# Minibinder variants against a 4,5-dioxygenase

The target was a 4,5-dioxygenase from Alphaproteobacteria, or possibly one domain of it.

Target sequence: MNDPGRTVRPVTDITDYHAHVYYDEGTSKAAAQQLRAAIVAAGFDVALGRWHDDPVGPHPVGSFQIAFAASDFASLVPWLALNHGQNAVLIHPNTDDPVADHSDHALWLGRQLELDIPLLKRLLAKFRASEKDDTA

Starting binder: QRLTRAEREARAEVRRVIRGVFRKIGLPDDESARHDGFNPFKAKAERIIRKRFRGSPARLRRALAALDRLFR

Predicted starting complex, target first:
Amino acid sequence: MNDPGRTVRPVTDITDYHAHVYYDEGTSKAAAQQLRAAIVAAGFDVALGRWHDDPVGPHPVGSFQIAFAASDFASLVPWLALNHGQNAVLIHPNTDDPVADHSDHALWLGRQLELDIPLLKRLLAKFRASEKDDTA
Amino acid sequence: QRLTRAEREARAEVRRVIRGVFRKIGLPDDESARHDGFNPFKAKAERIIRKRFRGSPARLRRALAALDRLFR
Repeated sequence: MNDPGRTVRPVTDITDYHAHVYYDEGTSKAAAQQLRAAIVAAGFDVALGRWHDDPVGPHPVGSFQIAFAASDFASLVPWLALNHGQNAVLIHPNTDDPVADHSDHALWLGRQLELDIPLLKRLLAKFRASEKDDTA
Repeated sequence: QRLTRAEREARAEVRRVIRGVFRKIGLPDDESARHDGFNPFKAKAERIIRKRFRGSPARLRRALAALDRLFR
């Protein structure tokens, strides 16, 4: 039974997913390297991003990205839950709202890190301004 | 491994197109703006690239793969 004041969003709003594996001085990069090798050895059909040793985007420490489809969610996410070890992992959907994707829609394995959401908001505002210019 | 002249030219074409698209859509020249959370910029760039390479499947595939790597 739906709450009359609630809008239910379909999962088809999700185009794909990202996971981000974090590492810094308090979380060993060597452990992240072992985790990445284990992901490859497990044979998941995913796209692995570059090693970022400095903060990039909203990520406050070093990280690498895993891009995966909804069809891989049920196999990859439980595997990460069991195997992420000391490395915090963010898992988020990709929708039309990247701010919500990194906040209200986010899933965390291990410690939740503080993401630079203000940066995402500023970049989204810049994008929306560029959309107005295109329609003029 | 050595690239042929044709391969170098194809890669250079893709790089030029993508750079021009980023400038056109106002994407900041900061790697942080491209990484992870900015699917709207990627989606907009993809739409422009698909229009640009309509009728050229090989060029389209190369451009989309290069675009995807830049956001990953």

All structures and outcomes here were computed, and none was measured in an experiment.

## K44T

When K44T was put into the binder, predicted affinity fell. In helix 3, K44 had rested on target F127, hydrogen-bonded to S130 and formed salt bridges with E131 and D134. The variant could not be placed reliably, probably because threonine lacks the reach and charge to engage that acidic pair.

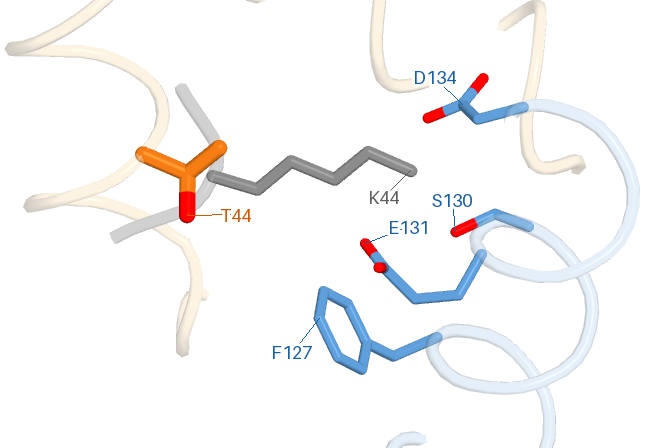
K44T (old side chain gray, new orange) overlaid on the earlier pose, with target F127, S130, E131 and D134 in blue. The close-ups each come from a single predicted structure, whose polar contacts are dashed; the text follows the consensus of the predictions, so the two can differ.

## D36S and F38K

Following D36S and F38K, the binder was predicted to bind less tightly. Loop residue D36 had lain against target H20, while F38 had no consistent partner. The variant's pose was uncertain, so neither mutation could be singled out.

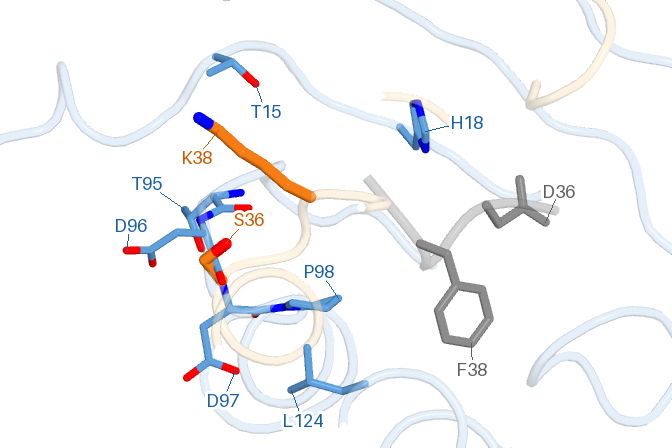
D36S and F38K overlaid on the earlier pose, with target H18, P98 and L124.

## I25M

Carrying I25M, the binder formed a stronger modelled interaction, and this variant became the incumbent. In helix 1, I25 had only grazed target S130. Methionine packed against both F127 and S130, and binder L27 gained contact with target K126. A longer, flexible side chain probably reached this target helix more easily than branched isoleucine.

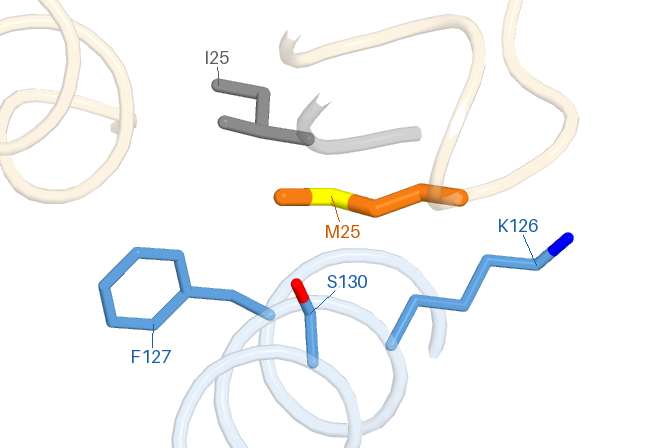
I25M beside target K126, F127 and S130, with the old binder overlaid on the new pose.

## H35Y and G37D

With H35Y and G37D, predicted affinity rose, and both were kept. In helix 2, H35 had touched target H52 and V56, whereas tyrosine lay on L123. Loop residue G37 had made little contact, but aspartate hydrogen-bonded to target H18, H59 and H102, a histidine cluster well suited to a carboxylate. Binder R34 gained a backbone hydrogen bond with target G57, while binder E31 lost its salt bridge to target R50. Either mutation, or both, could have driven the gain.

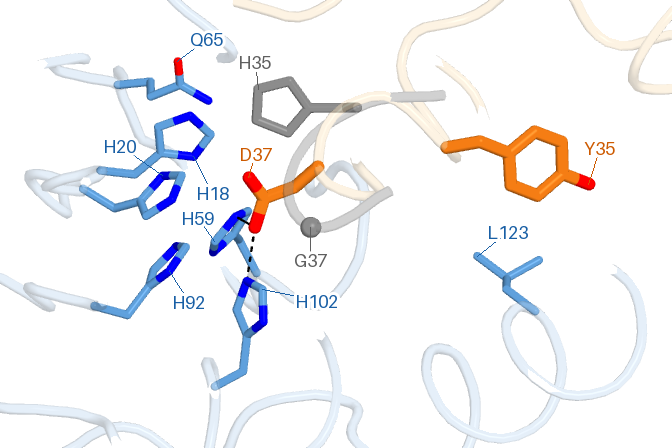
G37D and H35Y with target H18, H20, H59, H102 and L123.

## F71N

After F71N, the binder was expected to bind less tightly than the incumbent. The backbone of F71, in helix 4, had hydrogen-bonded to target Q65, which asparagine only brushed. Binder R69 and L70 also lost their contacts with target R50. Because a backbone bond needs no particular side chain, the ring may have helped by positioning the binder's tail.

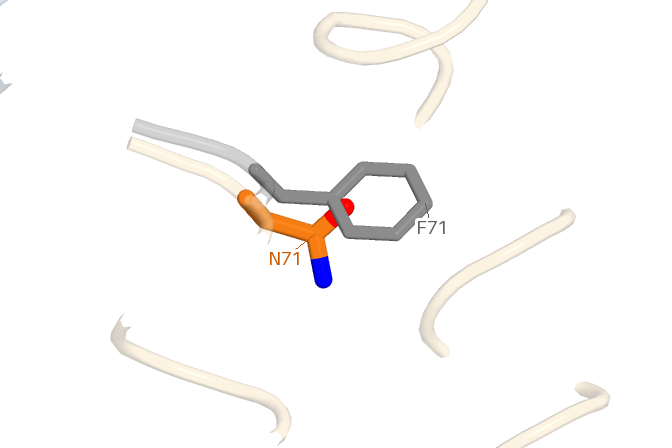
F71N, with no target residue near enough to be drawn.

## Y35R and D37N

Carrying Y35R and D37N, the binder had a much weaker predicted interaction and no dependable pose. Arginine put a charge where tyrosine had covered the nonpolar target L123, and asparagine removed the charge facing the target's histidines. Either could have been costly.

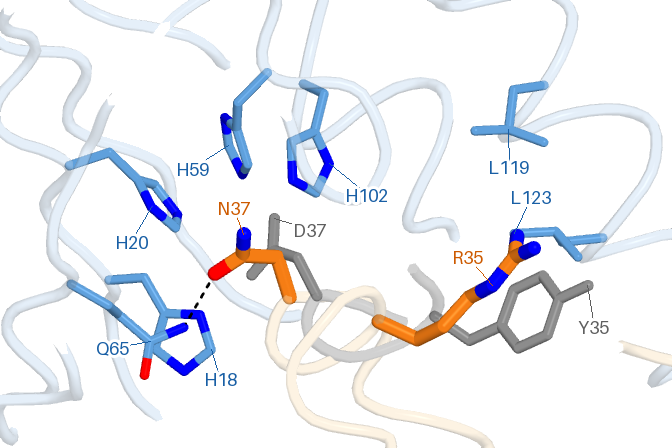
D37N and Y35R with target H18, H59, H102 and L123.

## Y35V, P40M and K44P

When Y35V, P40M and K44P were introduced, predicted affinity dropped sharply, and the pose became uncertain. Y35 had packed on target L123, P40 on P98 and F127, and K44 had paired with E131 and D134. All three sites changed at once, and a proline within helix 3 may also have distorted it.

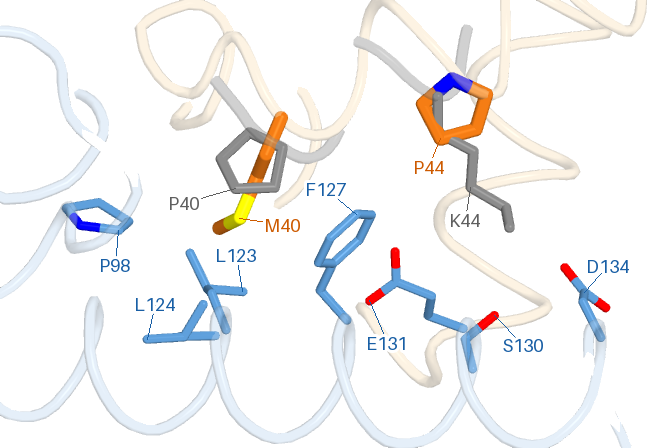
P40M and K44P with target P98, F127, E131 and D134.

## K44N and R69D

Following K44N and R69D, modelled binding was looser. Asparagine still touched target F127 but lost lysine's salt bridges to E131 and D134, and binder R47 lost its own to E131. In helix 4, D69 made a backbone hydrogen bond to target R50, where R69 had packed. The lost charge pairs were a plausible cause, consistent with K44T.

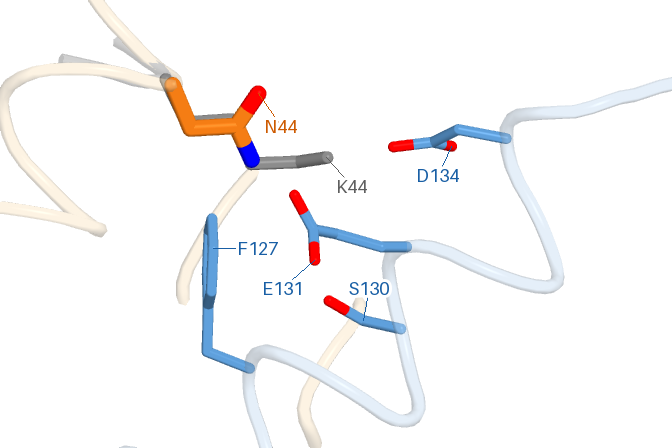
K44N with target F127, S130, E131 and D134.

## M25S, A33W and R72T

With M25S, A33W and R72T, the computed interaction was far weaker than the incumbent's. Serine barely reached target F127 and S130, where methionine had packed, and W33 in helix 2 found no lasting partner. Terminal R72 had contacted target A47, G49, R50, H52 and Q65, but threonine retained only A47. Shortening side chains at two separate patches probably outweighed anything tryptophan offered.

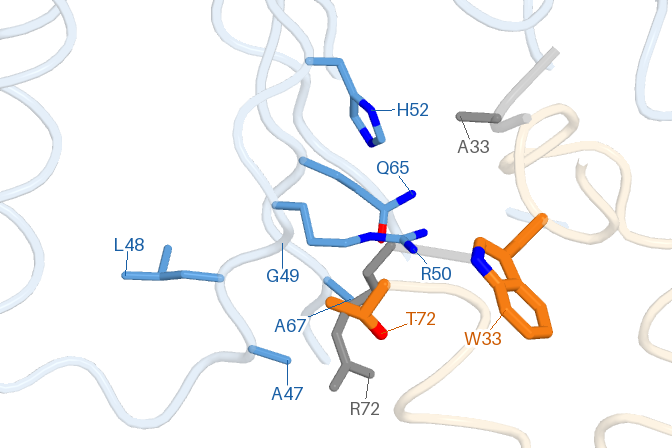
R72T and A33W with target A47, G49, R50, H52 and Q65.

## G26Y, Y35F and R72E

When G26Y, Y35F and R72E were put in, predicted affinity fell steeply, leaving no trustworthy pose. Loop glycine 26, which had grazed target K126, became bulky. Position 35 lost its hydroxyl, and position 72 reversed its charge beside the target's A47–R50 loop. Their separate effects were unresolved.

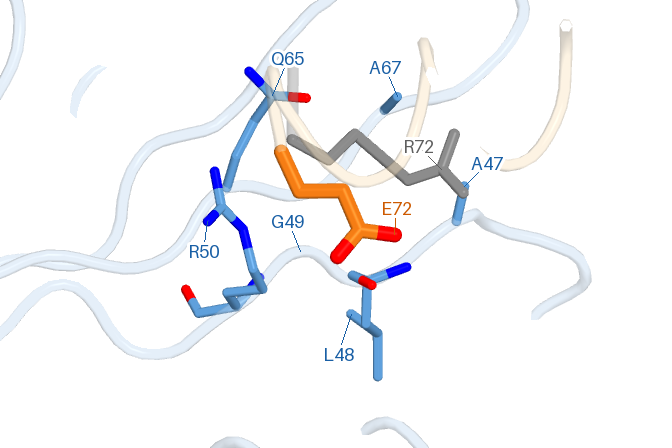
R72E overlaid on the earlier pose, with target A47, G49, R50 and Q65.

## N39H, F41V and R72H

Following N39H, F41V and R72H, the binder was predicted to bind more tightly, making it the new incumbent. In helix 3, H39 traded a hydrogen bond to target N94 for one to T15, and V41 gave up most of phenylalanine's packing on target L123 and F127. H72 kept the backbone bond with target R50 and hydrogen-bonded to Q65, as binder D37 now did too. The new polar contacts may have offset the lost packing.

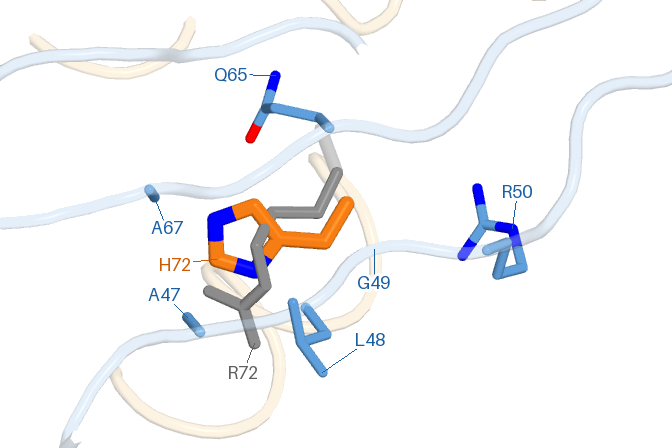
R72H with target A47, G49, R50, Q65 and A67.

## L27F, D37N and F71L

Carrying L27F, D37N and F71L, the binder formed a weaker modelled interaction. Loop residue F27 added target L123 to its contact with K126, and position 71 stayed marginal at target Q65. N37 lost all of aspartate's hydrogen bonds, to target H18, H20, H59 and Q65. That was the likeliest cause, and suggested that the site needed charge as well as shape.

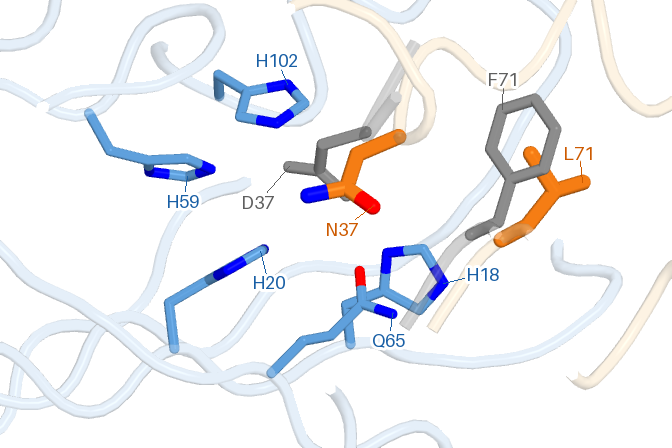
D37N and F71L with target H18, H20, H59 and Q65.

## R34W, D36Q and P40F

With R34W, D36Q and P40F, predicted affinity fell a long way. W34 lost the backbone bond with target G57, Q36 exchanged a salt bridge to target R50 for contact with Q65, and F40 kept proline's partners, target P98 and F127. Binder Y35 also came off target L119 and L123, suggesting that this stretch had been unseated.

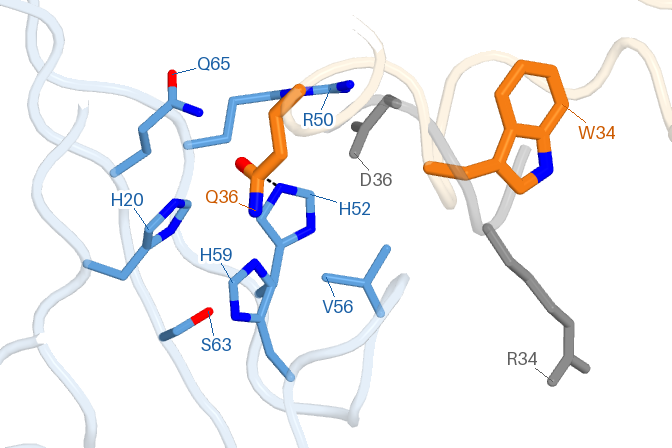
D36Q and R34W with target R50, H52, V56 and Q65.

## D36S, H39N and H72R

After D36S, H39N and H72R, tighter binding was predicted, and all three were carried forward. Serine gave up the salt bridge to target R50. The two reversions restored N39's hydrogen bond to target N94 and R72's contacts with target A47, G49 and H52, while binder D37 regained its bond to target H102. D36S had earlier accompanied a loss, so either F38K was responsible then or the surroundings mattered.

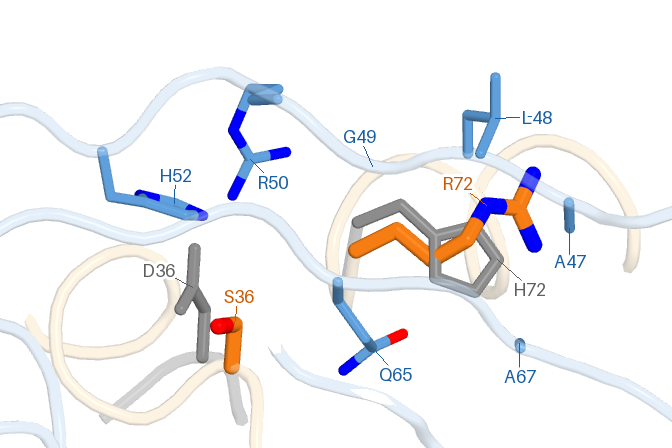
H72R and D36S with target A47, G49, R50, H52 and Q65.

## L27M

Carrying L27M, the binder roughly matched the incumbent's modelled interaction, and the mutation was not kept. Methionine packed on target K126, as leucine had, and also reached L123. The extra contact brought no evident benefit.

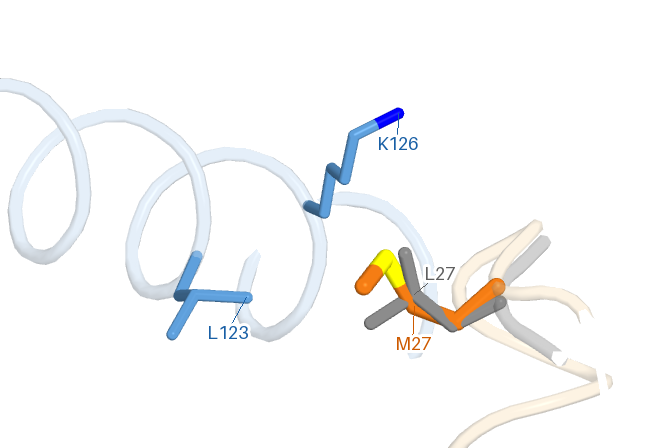
L27M with target L123 and K126.

## M25A and V41L

When M25A and V41L were introduced, predicted affinity dropped greatly. Alanine lost methionine's packing on target L123, K126 and F127, although L41 touched F127 more fully than valine had. Binder Y35 left target L119 and L123, and binder R34 lost its bond with target G57. As with M25S, a small residue at 25 may have undermined the hydrophobic patch.

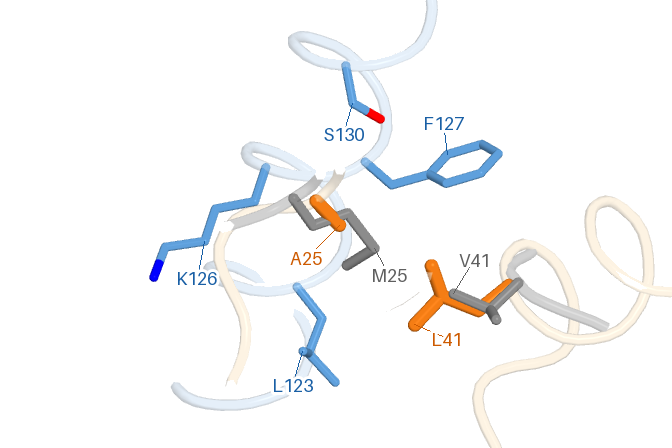
M25A and V41L with target L123, K126, F127 and S130.

## L27I and L70M

Following L27I and L70M, the binder was expected to bind more tightly and replaced the incumbent. I27 still packed on target K126, and M70 in helix 4 retained the backbone bond to target R50. Binder D37 lost its bonds to target H18 and H102. The contacts did not explain the gain.

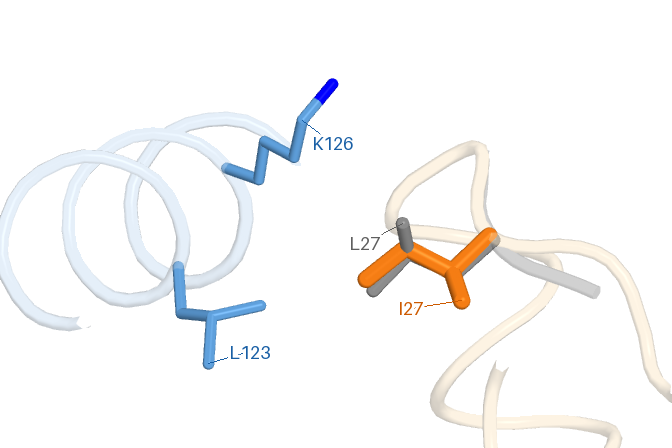
L27I with target L123 and K126.

## R34M, D37H and K44V

With R34M, D37H and K44V, the computed interaction was weaker than the incumbent's. M34 preserved the backbone bond with target G57. H37 packed on target H52, V56 and H59 in place of aspartate's hydrogen bonds, and V44 kept target F127 but not the salt bridges. Packing apparently made a poor substitute for these charged contacts.

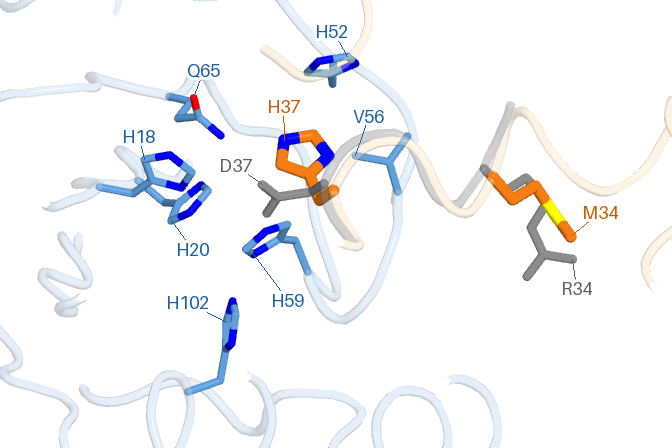
D37H and R34M with target H20, H52, V56, H59 and Q65.

## I27F, Y35K and F38L

When I27F, Y35K and F38L were put in, predicted affinity fell sharply and the pose shifted. F27 moved from target K126 to L123, and K35 left target L119 and L123 for H52 and V56. F38 had by then been covering target L120, L123 and L124, whereas leucine touched P98 and L123. Losing both rings from this leucine-rich surface probably let the binder slide.

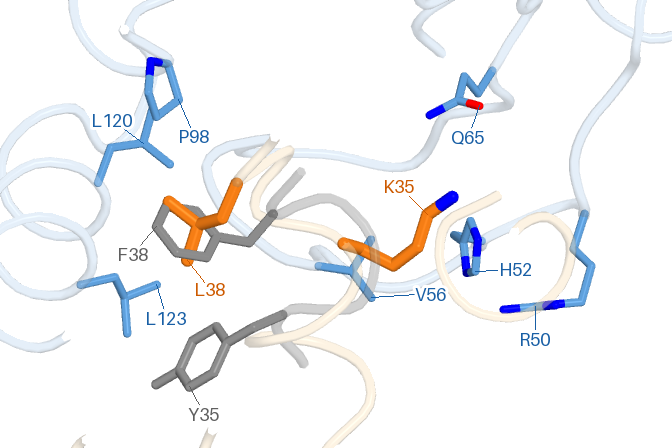
F38L and Y35K with target H52, V56, P98, L120 and L123.

## Final design

The best design was the incumbent established by L27I and L70M. It differed from the start by I25M, L27I, H35Y, D36S, G37D, F41V and L70M, and was predicted to bind far better, with a confidently modelled interface.

Final binder: QRLTRAEREARAEVRRVIRGVFRKMGIPDDESARYSDFNPVKAKAERIIRKRFRGSPARLRRALAALDRMFR

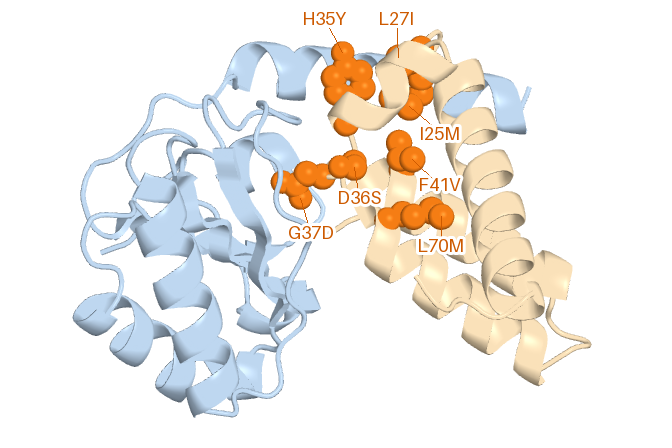
The final complex, with the target pale blue, the binder pale orange and side chains that differ from the start as orange spheres.

## What the target wanted

The predictions favored hydrophobic cover over the target helix spanning L119 to F127, supplied by binder M25, I27, Y35, F38 and P40. Position 25 did best with a long, flexible side chain, and positions 35 and 38 with tyrosine and phenylalanine. Every variant that shrank M25 or replaced Y35 fared much worse, though each carried other mutations.

They also favored two charged anchors: aspartate at binder position 37, facing target H20, H59 and Q65, and lysine at 44, paired with target E131 and D134. Binder K24 added a salt bridge to D134. Backbone hydrogen bonds tied binder R34 to target G57, and the binder's M70–F71–R72 tail to target R50, H52 and Q65, while binder N39 bonded to target N94 through its side chain.

The changes to avoid, on these predictions, were neutralizing binder positions 37 or 44, shortening 25, putting a charge at 35 or 38, and replacing F71 with a small polar residue.